The surface this binder covers is a mixed one: several arginines spread positive charge across it, a short run of leucine and proline gives it a greasy patch, and histidines and threonines line one side. It belongs to a NUDIX domain-containing protein from Streptomycetaceae, and the sequence used here may be one domain of a longer protein. NUDIX enzymes typically hydrolyse nucleoside diphosphates linked to some other group. Everything below, structures and outcomes alike, is computed; nothing has been measured in a laboratory.

Target sequence: MLHHLPTLLTTPPRRRHNHHALILNRDGALLLIGTAHTTGLVLPGGPAEANELPHHAARRHTDTQTGLVLPLRKILATDHTPTRLLPEALCFVHWGGRLSPAQESTVARHRPPHTVTAVHWLHRAQLADTMHPDHHRRTTHALDALTRGAHLPLLLHGTPAE

The binder is a minibinder of 85 residues, built from short helices.

Starting binder sequence: MNVEDITPDERARLRAGLHRLTAVINDPGEFNAVVDELADDPFMKRVIDILAPYKQETQDALRAVAAGDFEEFLRRFQAISDANR

Most of the covered target surface is loop. Target R14 lies in one loop, with R16 and N18 on the strand that follows; target H37, T38 and T39 lie in another; and the stretch from target P82 to P87 holds both R84 and the greasy trio L85, L86 and P87. Target H132 sits in a loop just before D134 and H135, which are helical.

In the starting model, the binder meets this surface with three main elements. The loop after helix 1 (I25, N26, D27) reaches target R16, P47 and H135. Helix 2 lays E30 by target T38 and T39, F31 on target T83, L85 and L86, and D36 in a salt bridge with target R84. Helix 4 sets K55 and Q59 on the greasy stretch, while Q56 hydrogen-bonds to target R14 and D60 forms a salt bridge with it. Binder R63, also positive, sits close to the same arginine. As you read each swap, try to guess its outcome from the chemistry before moving on.

The first candidate carries two swaps, N26Q and D27P, side by side in the loop between helices 1 and 2. If both are made, binding to the target is likely to be far poorer, so the starting design remains the running best. In the starting model, D27 hydrogen-bonds to target H135; P27 loses that bond and rests against target T38 instead. Q26 stays on target P47, just as N26 did, but nearby V24 lets go of target H37. A plausible reason is that proline has no polar side chain to offer the histidine, though the two swaps are not separated here.

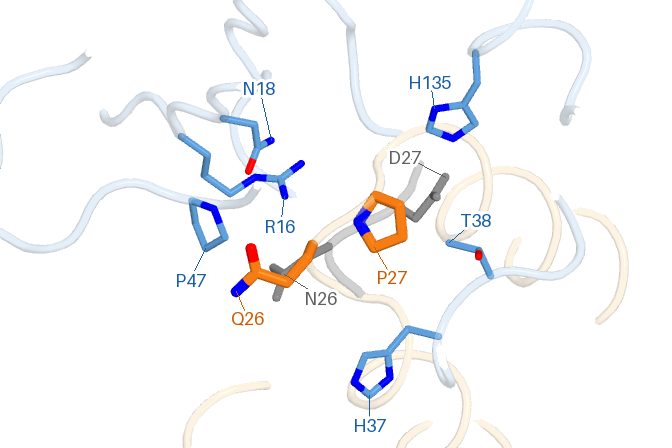
Close-up of N26Q and D27P, with the old side chains in gray, the new ones in orange and target residues R16, N18, H37, T38, P47 and H135 in blue. These views use one predicted model apiece and draw its polar contacts as dashes; the description keeps to bonds found in a majority of the models.

The next candidate makes a single swap, A33D, in helix 2. Following A33D, binding to the target is predicted to be enhanced, and this candidate becomes the running best. A33 has no steady contact with the target, whereas D33 hydrogen-bonds to target H132. The likely benefit is that a small, nonpolar side chain gives way to a charged one that can engage the polar ring of a histidine.

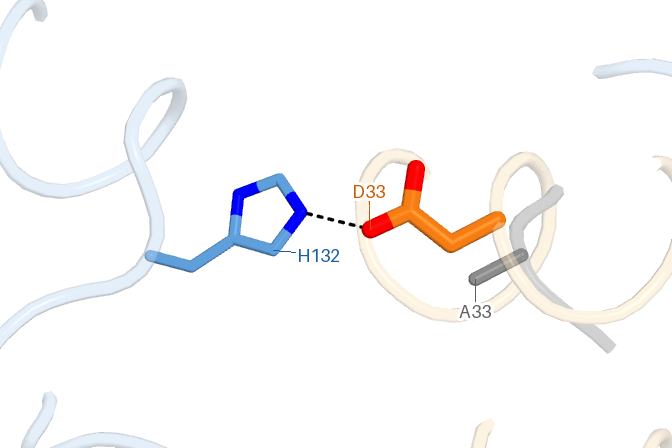
Close-up of A33D beside target H132.

Now take D33F, again in helix 2, together with I48L in helix 3. Following this pair, the complex with the target is predicted to be less stable, and the running best keeps D33 and I48. F33 finds no steady partner, so the hydrogen bond to target H132 disappears. L48 only grazes target L85, where I48 packs properly. Elsewhere, the backbone of N26 gives up its hydrogen bond to target N18, and E30 comes away from target H132. Phenylalanine's inability to replace the aspartate's polar contact probably contributes, but the share owed to each swap is unknown.

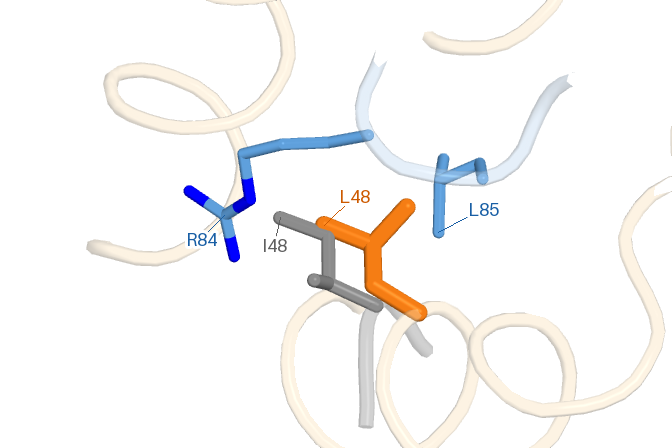
Close-up of I48L near target R84 and L85.

The swap Q59A falls in helix 4. Engagement of the target by the Q59A variant is expected to persist about unchanged, so it is not carried forward. Q59 lies across target L86 and P87; the much smaller A59 only brushes them. D60 also loses its salt bridge with target R14. On paper that is a real loss of contact, and the contacts do not explain why the prediction holds steady.

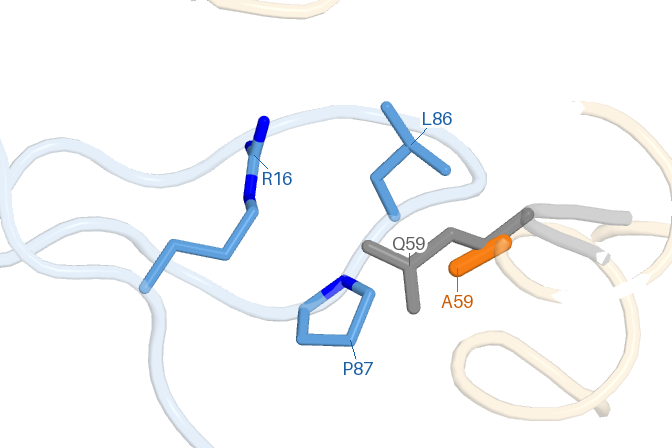
Close-up of Q59A near target R16, L86 and P87.

Q56N, also in helix 4, shortens a side chain by one carbon and keeps its amide. If Q56N is made, binding to the target is likely to be better, and the running best now carries N56. Q56 hydrogen-bonds to target R14 and packs against it. N56 still packs there, but its side chain now hydrogen-bonds to the backbone of target P12 and R14, and its own backbone bonds to R14 as well. In the same model D27 touches target T38 and L62 rests on target L86. The shorter amide seems to suit this spot better, perhaps because it can sit closer to the target's backbone.

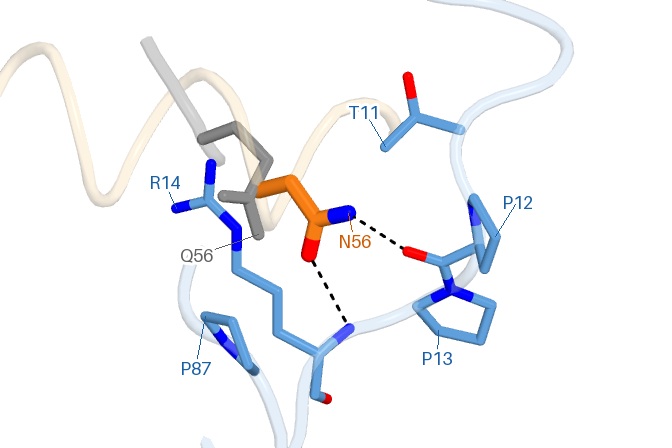
Close-up of Q56N near target T11, P12, P13, R14 and P87.

Two neighbours change together in the next candidate: Y54W, in the loop before helix 4, and K55V, at the start of that helix. Following these swaps, binding to the target is predicted to be essentially unaltered, and the running best stands. Y54 touches target L9, and W54 has no steady contact. V55 keeps K55's packing on target L85, L86 and P87 but loses the hydrogen bond from the lysine side chain to the backbone of target T83. L62 also leaves target L86. Valine's greasy side chain may preserve enough of the packing to offset the lost bond, though a pair of swaps cannot settle that.

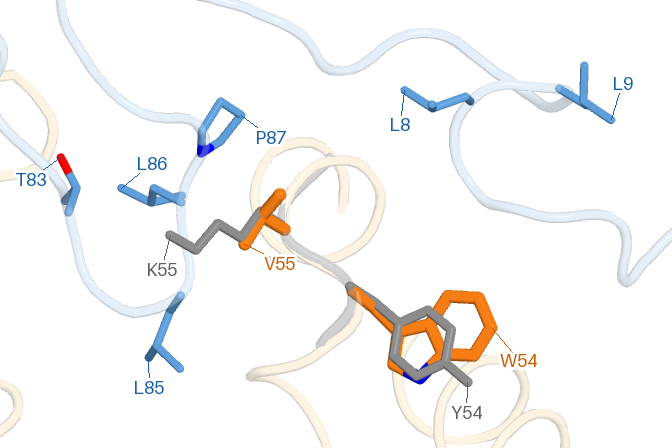
Close-up of Y54W and K55V near target L8, L9, T83, L85, L86 and P87.

Helix 2 takes both swaps in the next candidate, G29A and V35H. Following them, the complex with the target is predicted to be more stable, and both enter the running best. G29 makes a backbone hydrogen bond to target H132; A29 instead packs on target H132 and D134. H35 covers the same target residues as V35 did, R84 and L85, and D36 now packs on target R84. Against that, D27 leaves target T38 and E30 leaves target H132. Alanine's added methyl group offers a little more surface for packing, which may help, but nothing here shows which swap matters more.

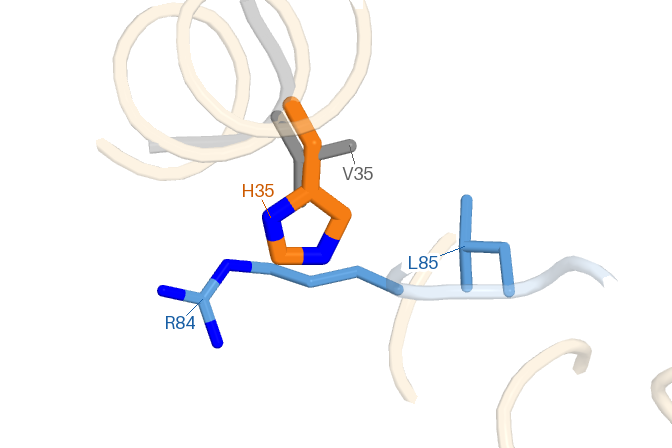
Close-up of V35H near target R84 and L85.

D60R reverses a charge in helix 4. Engagement of the target by the D60R variant is predicted to wane, so D60 stays in the running best. D60 forms a salt bridge with target R14; R60 puts a second positive charge beside it, and N56 loses its backbone hydrogen bond to the same arginine. Repulsion between like charges is the natural inference. Compare Q59A, where the D60 salt bridge also vanished without a predicted penalty: placing the wrong charge here looks worse than merely losing the right one.

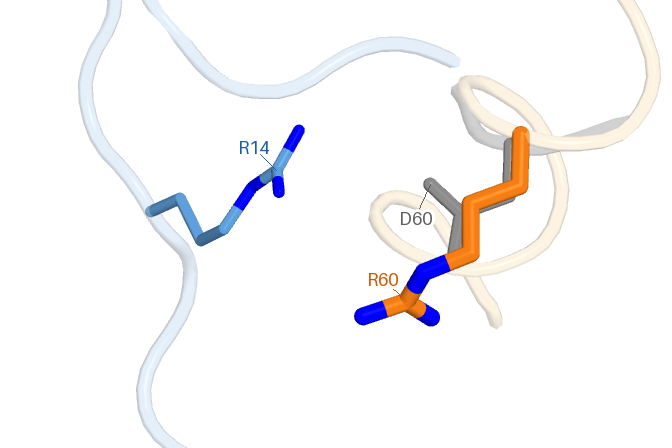
Close-up of D60R beside target R14.

A83L enlarges a side chain in helix 5, close to the end of the binder. If A83L is made, binding to the target is likely to be comparable, and the running best does not change. A83 only grazes target H4, and L83 makes no steady contact at all. A bigger greasy side chain brings little if it finds nothing to rest on.

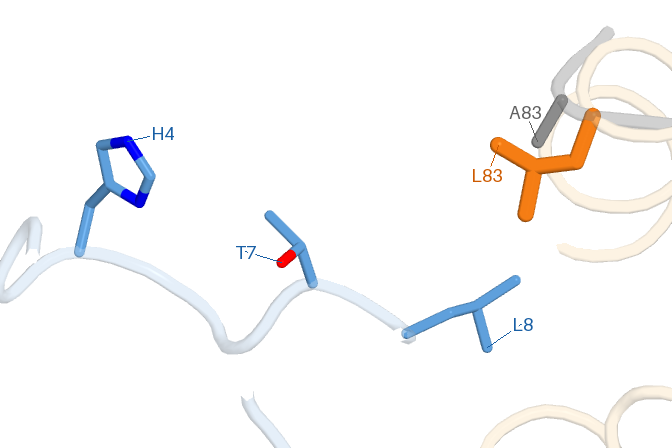
Close-up of A83L near target H4, T7 and L8.

L21F places an aromatic ring in helix 1. Following L21F, binding to the target is predicted to be about unaltered, and L21 is retained. L21 scarcely reaches target L85, while F21 packs on it. At the same time D36 stops packing on target R84. The larger ring probably explains the new contact, and the loss at D36 may cancel its value.

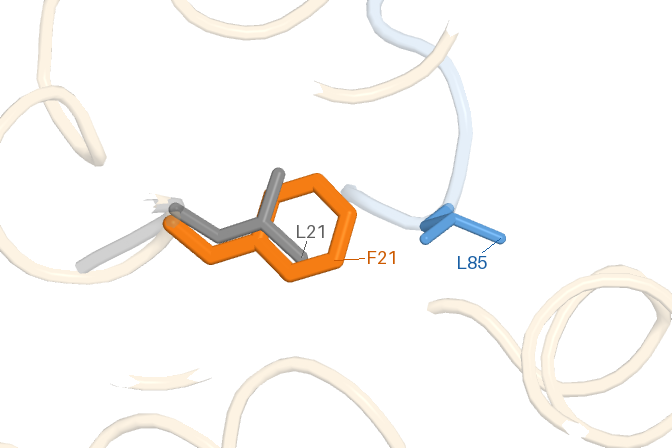
Close-up of L21F near target L85.

Q59P returns to helix 4. Following Q59P, the complex with the target is predicted to be less stable, so the running best keeps its glutamine. In the current model Q59 hydrogen-bonds to target R14 and packs on target L86 and P87. P59 keeps the packing but loses the bond, while T58 gains contact with target L86. Since alanine at this position, which also lacks the amide, was predicted to be tolerated in an earlier running best, the likelier culprit is proline itself, which fits poorly inside a helix.

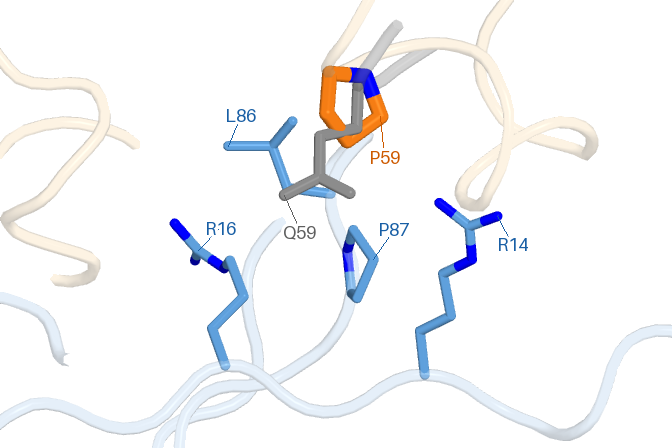
Close-up of Q59P near target R14, R16, L86 and P87.

N32D, in helix 2, trades an amide for a negative charge. Engagement of the target by the N32D variant is expected to persist about unchanged, and N32 stays. The side chain of N32 hydrogen-bonds to the backbone of target P82 and R84 and packs on R84. D32 keeps the bond to the backbone of R84 and the packing, adds contact with target T83, and loses the bond to P82. D36 no longer packs on target R84. Gains and losses look roughly even, and the added charge forms no salt bridge with that arginine.

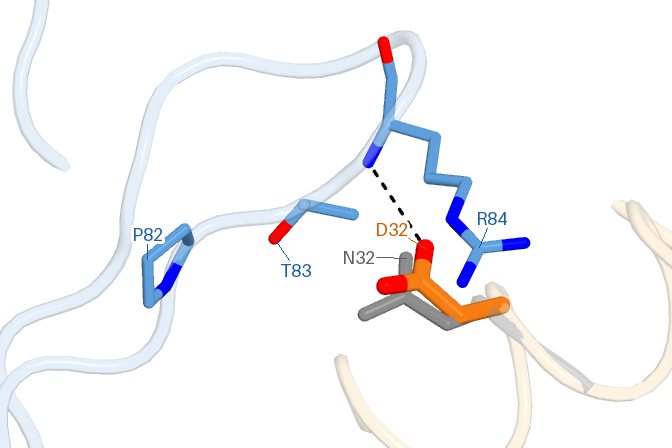
Close-up of N32D near target P82, T83 and R84.

I48R in helix 3 is paired with Q59E in helix 4. If both swaps are made, binding to the target is likely to be comparable, and neither is adopted. R48 still packs on target L85, as I48 does. E59 replaces the hydrogen bond to target R14 with a salt bridge and keeps its hold on target L86 and P87. F31, however, leaves target L85, and the positive charge of R63 now sits near target R16 instead of R14. The new salt bridge makes chemical sense, yet it brings no predicted gain in this pairing.

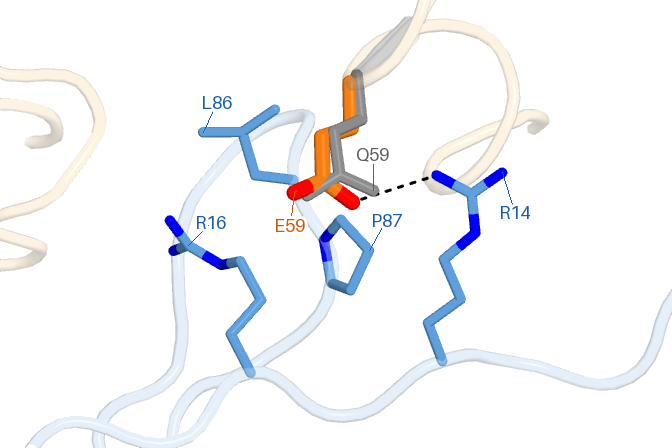
Close-up of Q59E near target R14, R16, L86 and P87.

The next candidate sets Q59E beside L21F, in helix 1. Following this pair, binding to the target is predicted to be about unaltered, and the running best carries on with L21 and Q59. F21 again packs on target L85, and E59 again forms its salt bridge with target R14 while holding on to L86 and P87. N56 gains contact with target P13. In exchange, I25 leaves target L86, D36 stops packing on target R84, and R63 again sits near target R16 rather than R14. The new contacts may simply be paid for by those lost elsewhere.

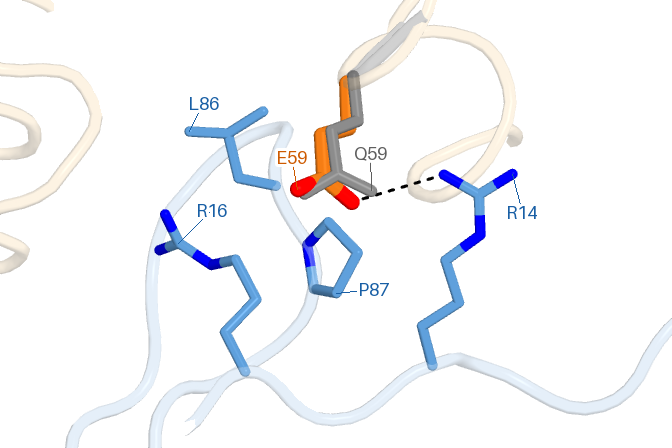
Close-up of Q59E, from the pairing with L21F, near target R14, R16, L86 and P87.

D36E, in helix 2, keeps the negative charge and lengthens the side chain by one carbon. Following D36E, the complex with the target is predicted to be less stable, so D36 remains. D36 packs on target R84 and forms a salt bridge with it; E36 has no steady contact. The disturbance spreads: N32 loses its packing on R84 and its bond to that residue's backbone, and P28 leaves target T83. K55 moves onto R84, N32 onto T83 and D27 onto target T38, apparently without making up the difference. The charge is the same in both, so side-chain length is the likely problem.

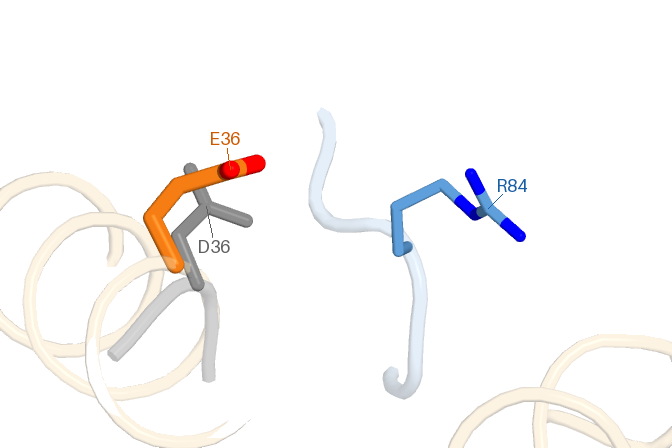
Close-up of D36E near target R84.

Y54Q revisits the loop before helix 4. Engagement of the target by the Y54Q variant is expected to hold about level, and Y54 is kept. Y54 has no steady contact in the current model, while Q54 packs on target L8. One polar side chain against a leucine is a modest contact, which may be why it changes so little.

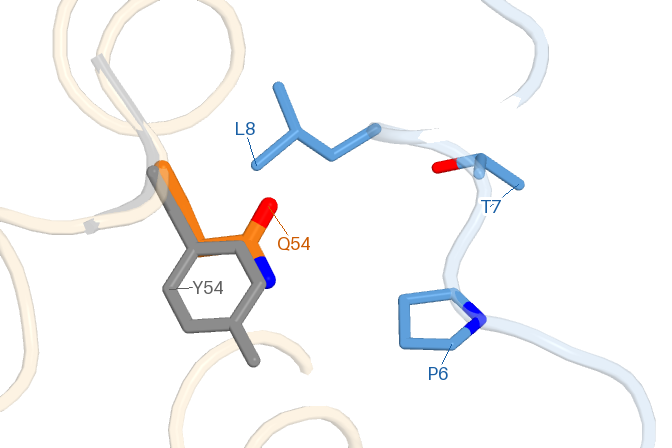
Close-up of Y54Q near target P6, T7 and L8.

L62Q swaps a greasy side chain for a polar one in helix 4. If L62Q is made, binding to the target is likely to be comparable, and L62 stays in the running best. L62 packs on target L86; Q62 has no steady contact, and F31 also lets go of target L85. A loss of greasy packing would normally be expected to cost something, and the contacts do not show why it doesn't here.

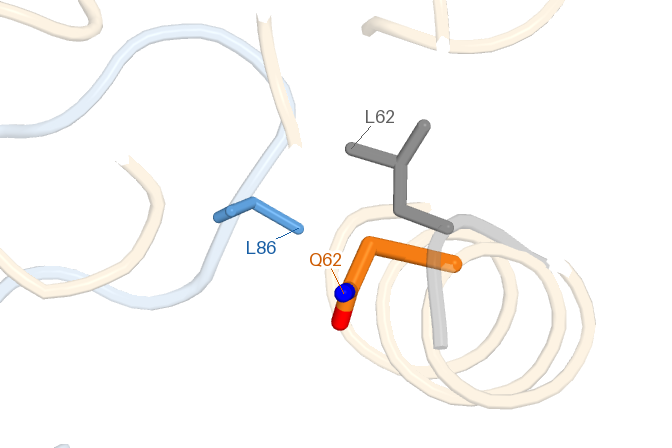
Close-up of L62Q near target L86.

Y54N puts a smaller polar side chain in the same loop before helix 4. Following Y54N, binding to the target is predicted to be about unaltered, and the running best keeps its tyrosine. Neither Y54 nor N54 makes a steady contact with the target, so little change is what one would expect.

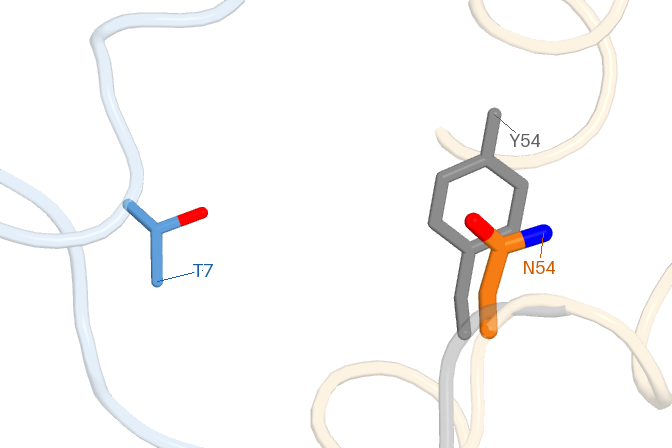
Close-up of Y54N near target T7.

The overall best is therefore the design that gathers A33D, Q56N, G29A and V35H. It is predicted to bind far better than the starting design, and its interface is modelled with confidence.

Final binder sequence: MNVEDITPDERARLRAGLHRLTAVINDPAEFNDVHDELADDPFMKRVIDILAPYKNETQDALRAVAAGDFEEFLRRFQAISDANR

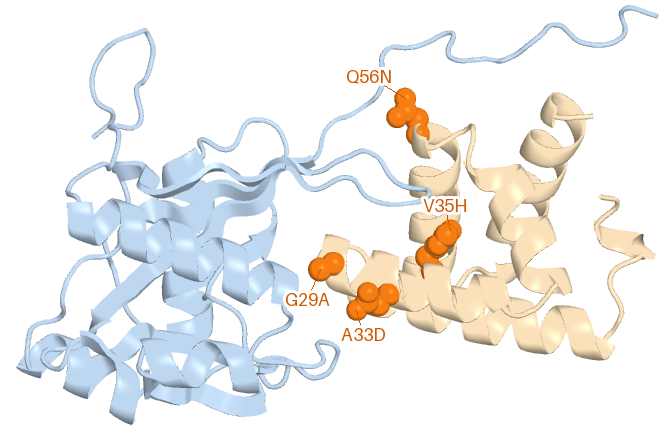
The whole final complex, with the target in pale blue, the binder in pale orange and the side chains that differ from the start as orange spheres.

What does this target want from a binder? Above all, the predictions favor negative charge placed precisely against its arginines. D36 suits target R84, and even glutamate, with the same charge, is predicted to do worse there. D60 faces target R14, where a positive side chain should be avoided. Position 56, also beside R14, favors a short amide: asparagine over glutamine.

Near target H132, the predictions favor an aspartate at position 33; phenylalanine there fared worse, though only alongside I48L. Alanine at 29 and histidine at 35 are favored as a pair, with their separate shares unknown. In the loop after helix 1, keeping N26 and D27 is the safer choice, since replacing them together was predicted to be very costly.

The greasy patch of target L85, L86 and P87 is covered by F31, I48, K55, T58, Q59 and L62, and it looks more forgiving. Position 59 is predicted to accept alanine, and glutamate in pairings, but proline should be kept out of that helix. Position 62 tolerates a polar side chain, and 55 a valine, at least beside Y54W. Position 48 is less clear, because both of its swaps were tested in pairs, with different results. Positions 21, 54 and 83 offer little leverage: every swap tried there alone left the prediction about where it was. The broader lesson is that a new contact counts for little if it costs contacts elsewhere, so judge a swap by the whole interface.